An exposed tryptophan, with its broad, flat ring, is the landmark of this site on a bacterial protein annotated as an Immunity MXAN-0049 domain-containing protein. Our binder is a helical miniprotein of 64 residues.

Target: MKKYYQISEDSFLDHGITSGPTLPDESVMAGKWVEADALPRLVYEVNTPDDEPCQHFMSGGAVIVSERFIQVLRGAGANNFQCFPALLINPETQKQRSGFYLFNVLGLIKAADMQRSSFMTLMEADTEGVDAPLVSFENIVLDGTRSRGLHMFRLAESPSVLVMDESVKTALKENRPAEGWGIVFEELDSV

Starting binder: MKKVKDIKEIDYEKMTVEEIVSNLISFLKSGASPDDFLEHLEANADKISDNDYGIYLGVIHKYM

The tryptophan is the target's W33, and the site around it is made of loops. The binder's first helix meets W33 and E35, its second reaches R148, and its third runs past W33 and the loops holding N79, L108 and G149. Each design alters the template, meaning the best binder so far. Every structure and binding effect here is computed, and none is measured.

## Design 1: N51S and H61Q

Both changes lie in the binder's third helix. N51 hydrogen-bonds to the target's backbone at G77, N79 and N80 and rests against N79, while H61 leans on the target's L108. In a word, the prediction for the pair is better.

S51 keeps its hold on G77 and N79 but gives up N80. Q61 still meets L108, now also bonding to its backbone and touching K32. Elsewhere, the binder's L57 gains contact with G107, and its I55 leaves W33. Glutamine's flexible amide may suit the exposed backbone, though neither change can be credited alone. This design becomes the template.

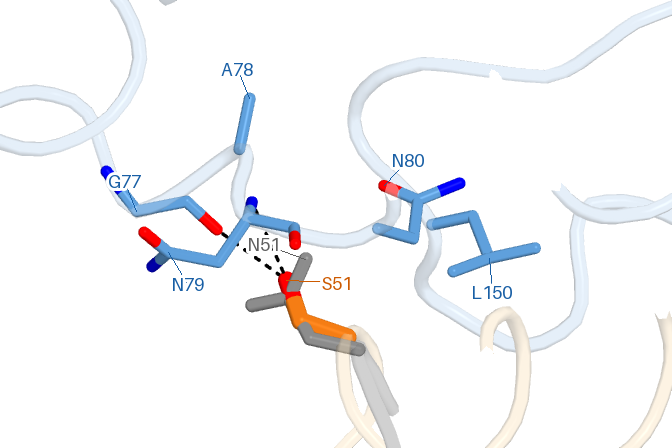
N51S beside target residues G77, A78, N79, N80 and L150, with the old side chain gray, the new one orange and the target blue. Each close-up shows one of several predicted models, with close polar atoms joined by dashes; the text follows the consensus of the predictions, so the two can differ.

## Design 2: V21N

The binder's V21, in the first helix, sits against the target's W33. The V21N variant should, by prediction, bind about as well as the template.

Asparagine touches the same ring, suggesting that this spot accepts a small polar side chain as readily as a greasy one. We keep valine.

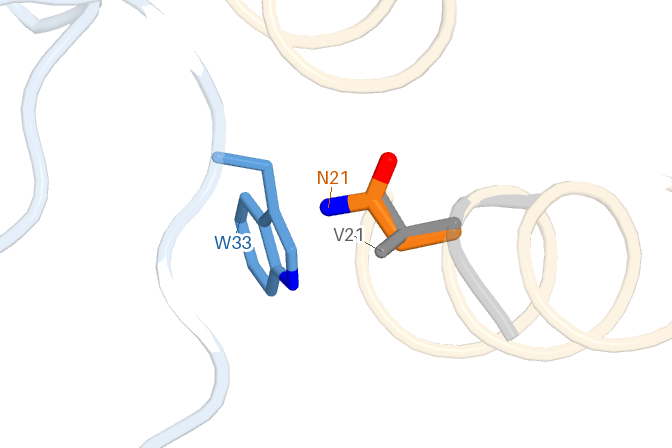
V21N beside the target's W33.

## Design 3: K14T and F27M

Neither K14, in a binder loop, nor F27, in the first helix, has a lasting contact with the target. Per the model, the pair probably leaves affinity about where it was.

The replacements also stay clear of the target, which likely explains the indifference. The template stands.

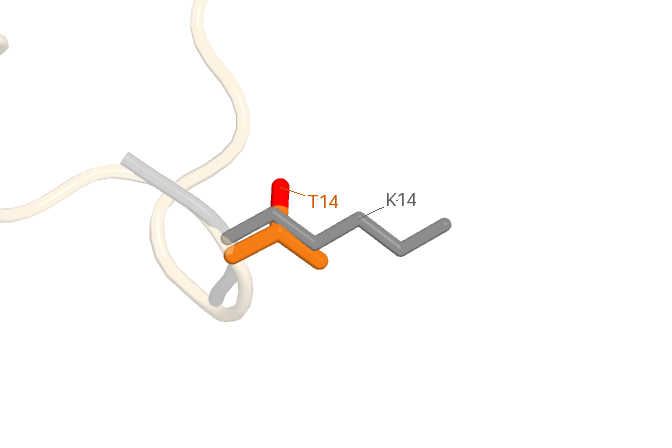
K14T, with no target residue near enough to draw.

## Design 4: S51D

The template's S51 hydrogen-bonds to the target's backbone at G77 and N79. The predicted verdict on S51D is much worse.

The binder shifts, and D51 finds no stable partner. Serine and asparagine can donate hydrogen bonds, whereas charged aspartate only accepts them and would be repelled by any backbone carbonyls facing it. Serine stays.

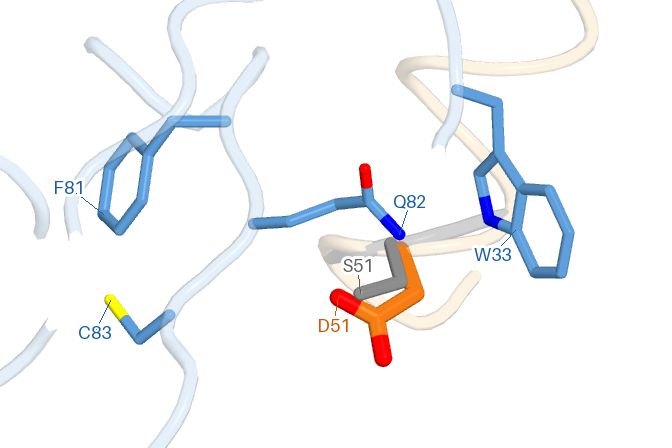
S51D with the old binder laid onto the new pose, showing target residues W33, F81, Q82 and C83.

## Design 5: I55W and Q61E

In the third helix, I55 nestles against the target's N80 and L106, while Q61 touches K32 and L108 and bonds to the L108 backbone. This variant is expected to bind far less tightly than the template.

The model cannot place it with confidence. Tryptophan may be too large for the space, and glutamate lacks glutamine's hydrogen-bond donor. Either could be responsible, and both are dropped.

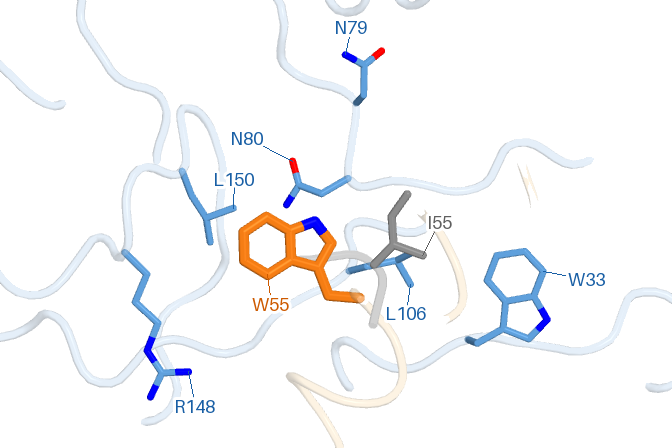
I55W among target residues W33, N79, N80, L106, R148 and L150.

## Design 6: G58T and M64Y

The binder's G58, in the third helix, makes a backbone-to-backbone hydrogen bond with the target's W33. M64, at the binder's tail, has no regular partner. Per the model, these changes probably lower affinity sharply.

No reliable pose emerges. Glycine lets two backbones approach closely, and a branched threonine could force them apart, although this design cannot exclude a role for M64Y. We keep the template.

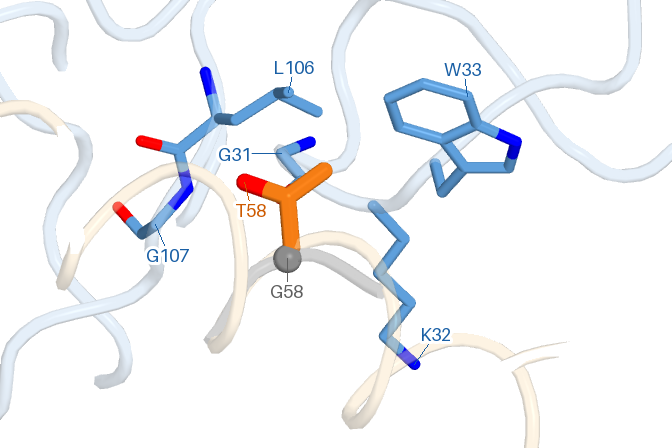
G58T, with the variant laid onto the earlier pose, near target residues G31, K32, W33, L106 and G107.

## Design 7: S51I

Here isoleucine replaces the binder's serine that bonds to the G77 and N79 backbone. Summed up briefly, the forecast for S51I is far worse.

I51 lies against G77, N79 and N80 but makes no hydrogen bonds to them. Covering polar backbone without satisfying it is costly. Like aspartate, isoleucine has no side-chain donor, which may be their shared problem. Serine is retained.

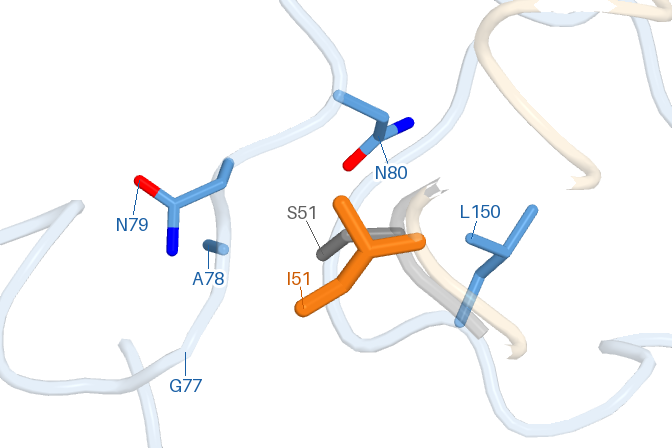
S51I beside target residues G77, A78, N79, N80 and L150.

## Design 8: Y53F

In this template, Y53 of the third helix lies against the target's R148. The Y53F variant should match the template in predicted binding.

Phenylalanine preserves the contact. An aromatic ring is a good partner for arginine's flat, charged tip, and the hydroxyl seems dispensable. With nothing gained, tyrosine stays.

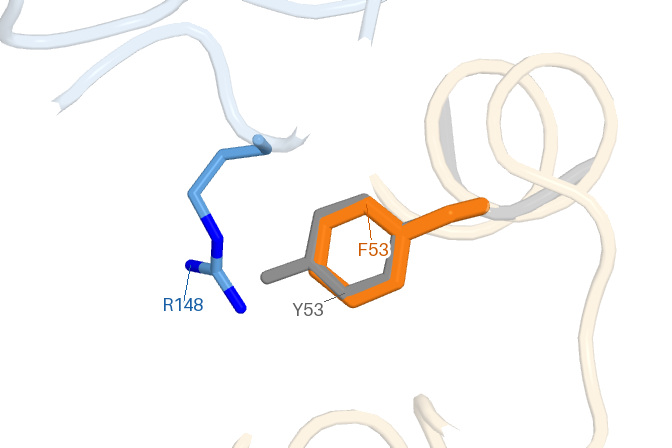
Y53F beside the target's R148.

## Design 9: L57Y

The binder's L57, midway along the third helix, fits against the target's G107. According to the model, L57Y probably weakens binding greatly.

Y57 touches I109 and no longer meets G107. Leucine may fit the shallow surface over the glycine in a way that a long, rigid ring cannot. The change is discarded.

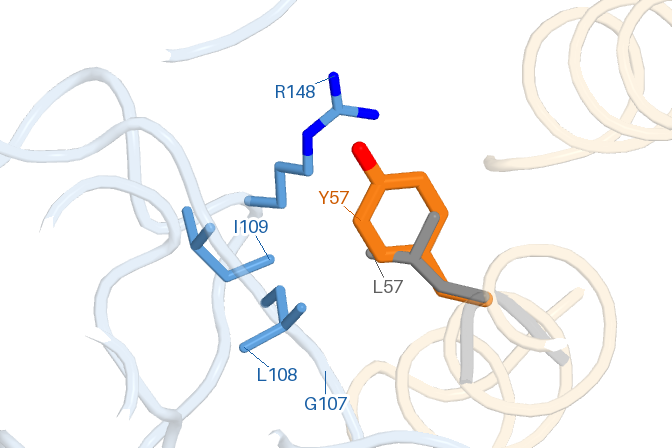
L57Y near target residues G107, L108, I109 and R148.

## Design 10: V21M and L57F

The binder's V21 contacts the target's W33, and its L57 contacts G107. The computed outlook for changing both is much worse.

M21 remains on W33, while F57 trades G107 for I109 and R148. The resemblance to L57Y points to the ring at position 57, though V21M may contribute. The template is unchanged.

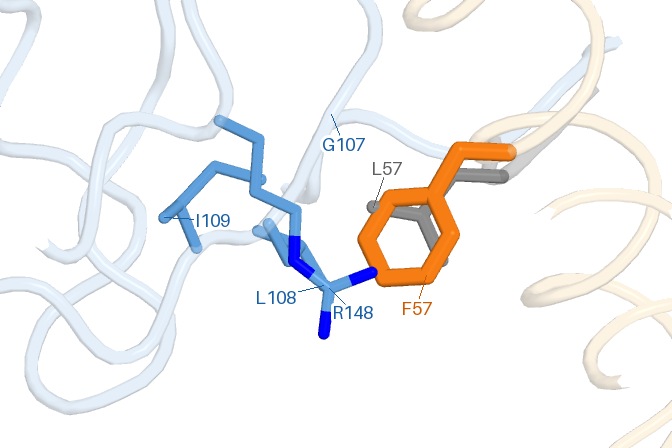
L57F near target residues G107, L108, I109 and R148.

## Design 11: K3F

K3 lies in the binder's opening loop and makes no consistent target contact. The K3F variant is expected to bind about as tightly as the template.

F3 finds no partner either, and a hydrophobic ring presumably offers little without a surface to cover. Lysine stays.

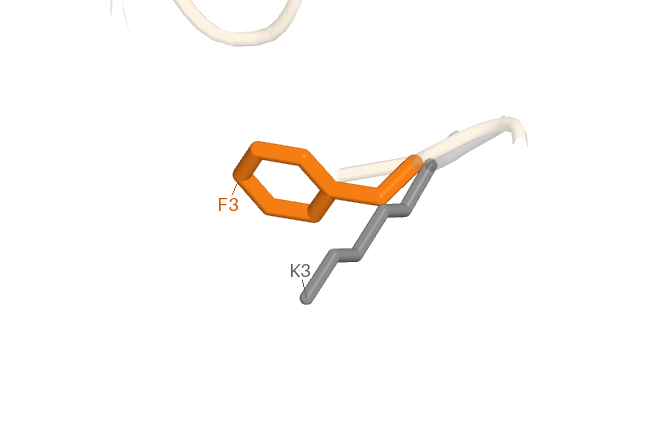
K3F, with no target residue within drawing range.

## Design 12: K29Q and M64L

K29, in the binder's first helix, forms a salt bridge with the target's E35, while M64 stays off the interface. Per the model, the pair probably makes little difference to affinity.

Q29 only grazes E35, and L64 remains uninvolved. The salt bridge appears to be worth little, as is common for charge pairs exposed to water. Neither change is adopted.

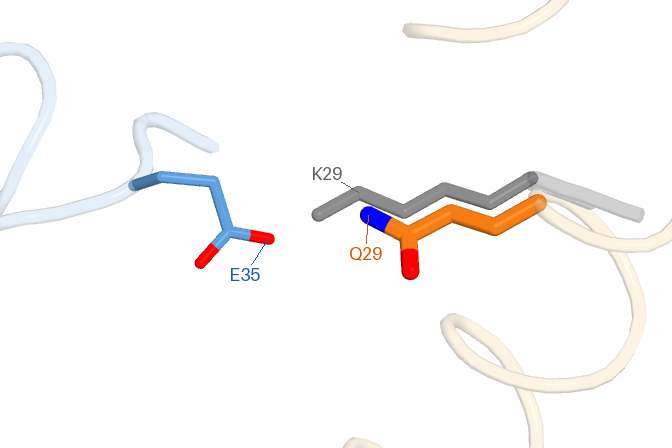
K29Q beside the target's E35.

## Design 13: D50P

D50, at the start of the binder's third helix, rests on the target's G149. If I had to sum up the prediction for D50P in a word, it would be better.

P50 keeps G149 and adds L150. Its nonpolar ring plausibly suits that leucine better than a carboxylate does. Proline also fits well in a helix's first turn, where it may stiffen the backbone. This is the new template.

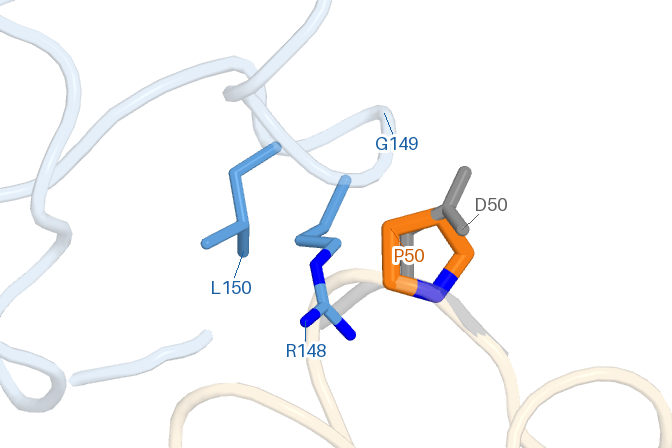
D50P beside target residues R148, G149 and L150.

## Design 14: I25M

The binder's I25, in the first helix, presses on the target's W33. The I25M variant should bind, in the model, much as the template does.

M25 touches both W33 and E35. The binder's K62 gains a hydrogen bond to the W33 backbone, while its Y63 loses one to E35, so the exchanges may cancel. We keep isoleucine.

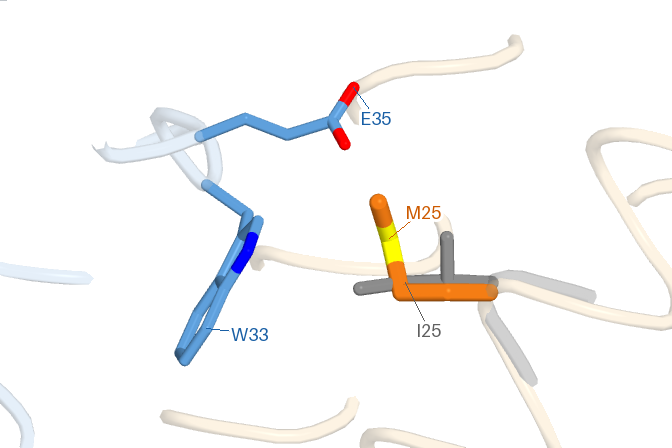
I25M beside target residues W33 and E35.

## Design 15: G58D

This change falls on the binder's glycine whose backbone bonds to that of the target's W33. The model suggests that G58D cuts affinity drastically.

As with threonine here, no trustworthy pose is found, and this time the change stands alone. Both results fit a gap too tight for a side chain, with aspartate's charge perhaps adding to the cost. Glycine stays.

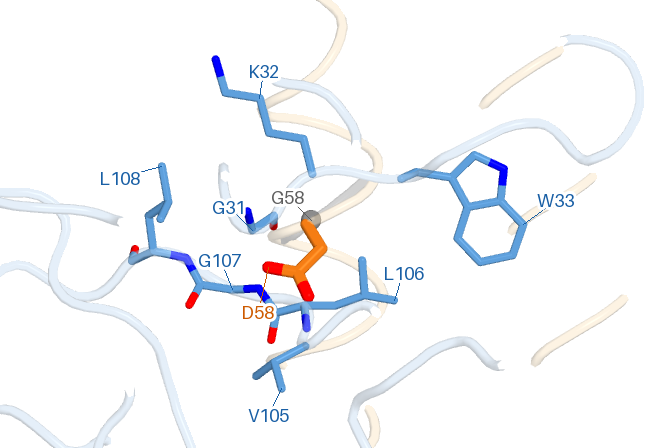
G58D, with the variant laid onto the earlier pose, near the target's G31 to W33 and V105 to L108.

## Design 16: Y53F

In the template carrying P50, the binder's Y53 both lies against the target's R148 and hydrogen-bonds to it. In a word, the prediction for Y53F is neutral.

F53 loses the bond but keeps the ring contact, again suggesting that the hydroxyl adds little. Tyrosine remains.

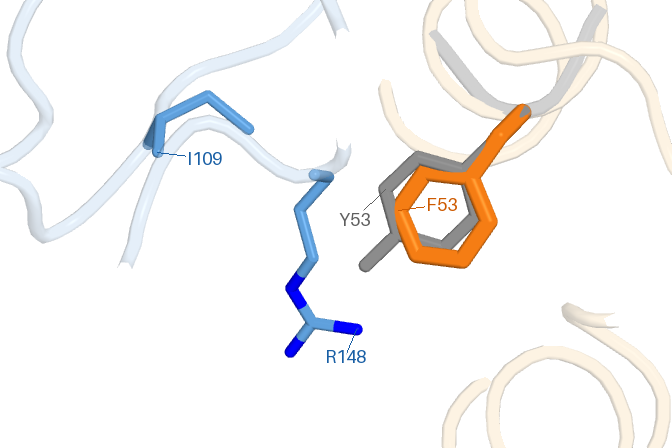
Y53F near target residues I109 and R148.

## What this target wants

The best binder is design 13, carrying D50P, N51S and H61Q. It is predicted to bind far better than the start, with a confidently modelled interface.

Final binder: MKKVKDIKEIDYEKMTVEEIVSNLISFLKSGASPDDFLEHLEANADKISPSDYGIYLGVIQKYM

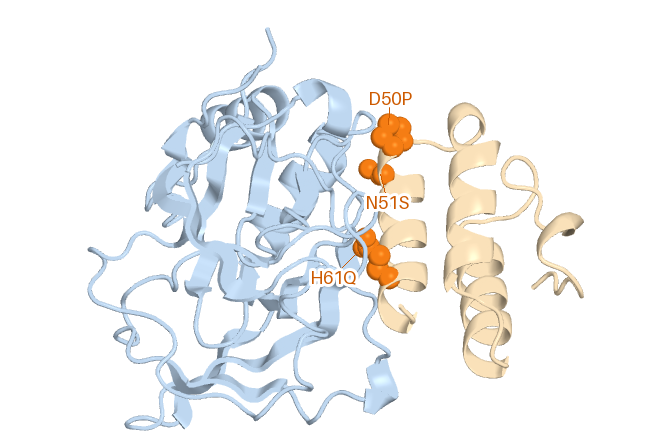
The final complex, with the target pale blue, the binder pale orange and side chains that differ from the start as orange spheres.

The predictions favor a third helix fitted closely to the target's loops, often against their backbone. On the binder, they prefer proline at 50 against G149 and L150, a small hydrogen-bond donor at 51 for G77 and N79, leucine at 57 over G107, and glycine at 58 beside W33. Isoleucine at 55, against N80 and L106, and glutamine at 61, bonded to L108, also belong to the favored set, though neither position is changed in isolation.

Other positions look more forgiving. Either tyrosine or phenylalanine at 53 serves R148, asparagine at 21 or methionine at 25 can still meet W33, and the salt bridge from 29 to E35 seems optional. The binder's E42, V59, K62 and Y63 also touch the target but remain untested.

The predictions argue against aspartate or isoleucine at 51, aromatic rings at 57, added side chains at 58, and the combination of tryptophan at 55 with glutamate at 61. They show no gain from the changes made only away from the interface.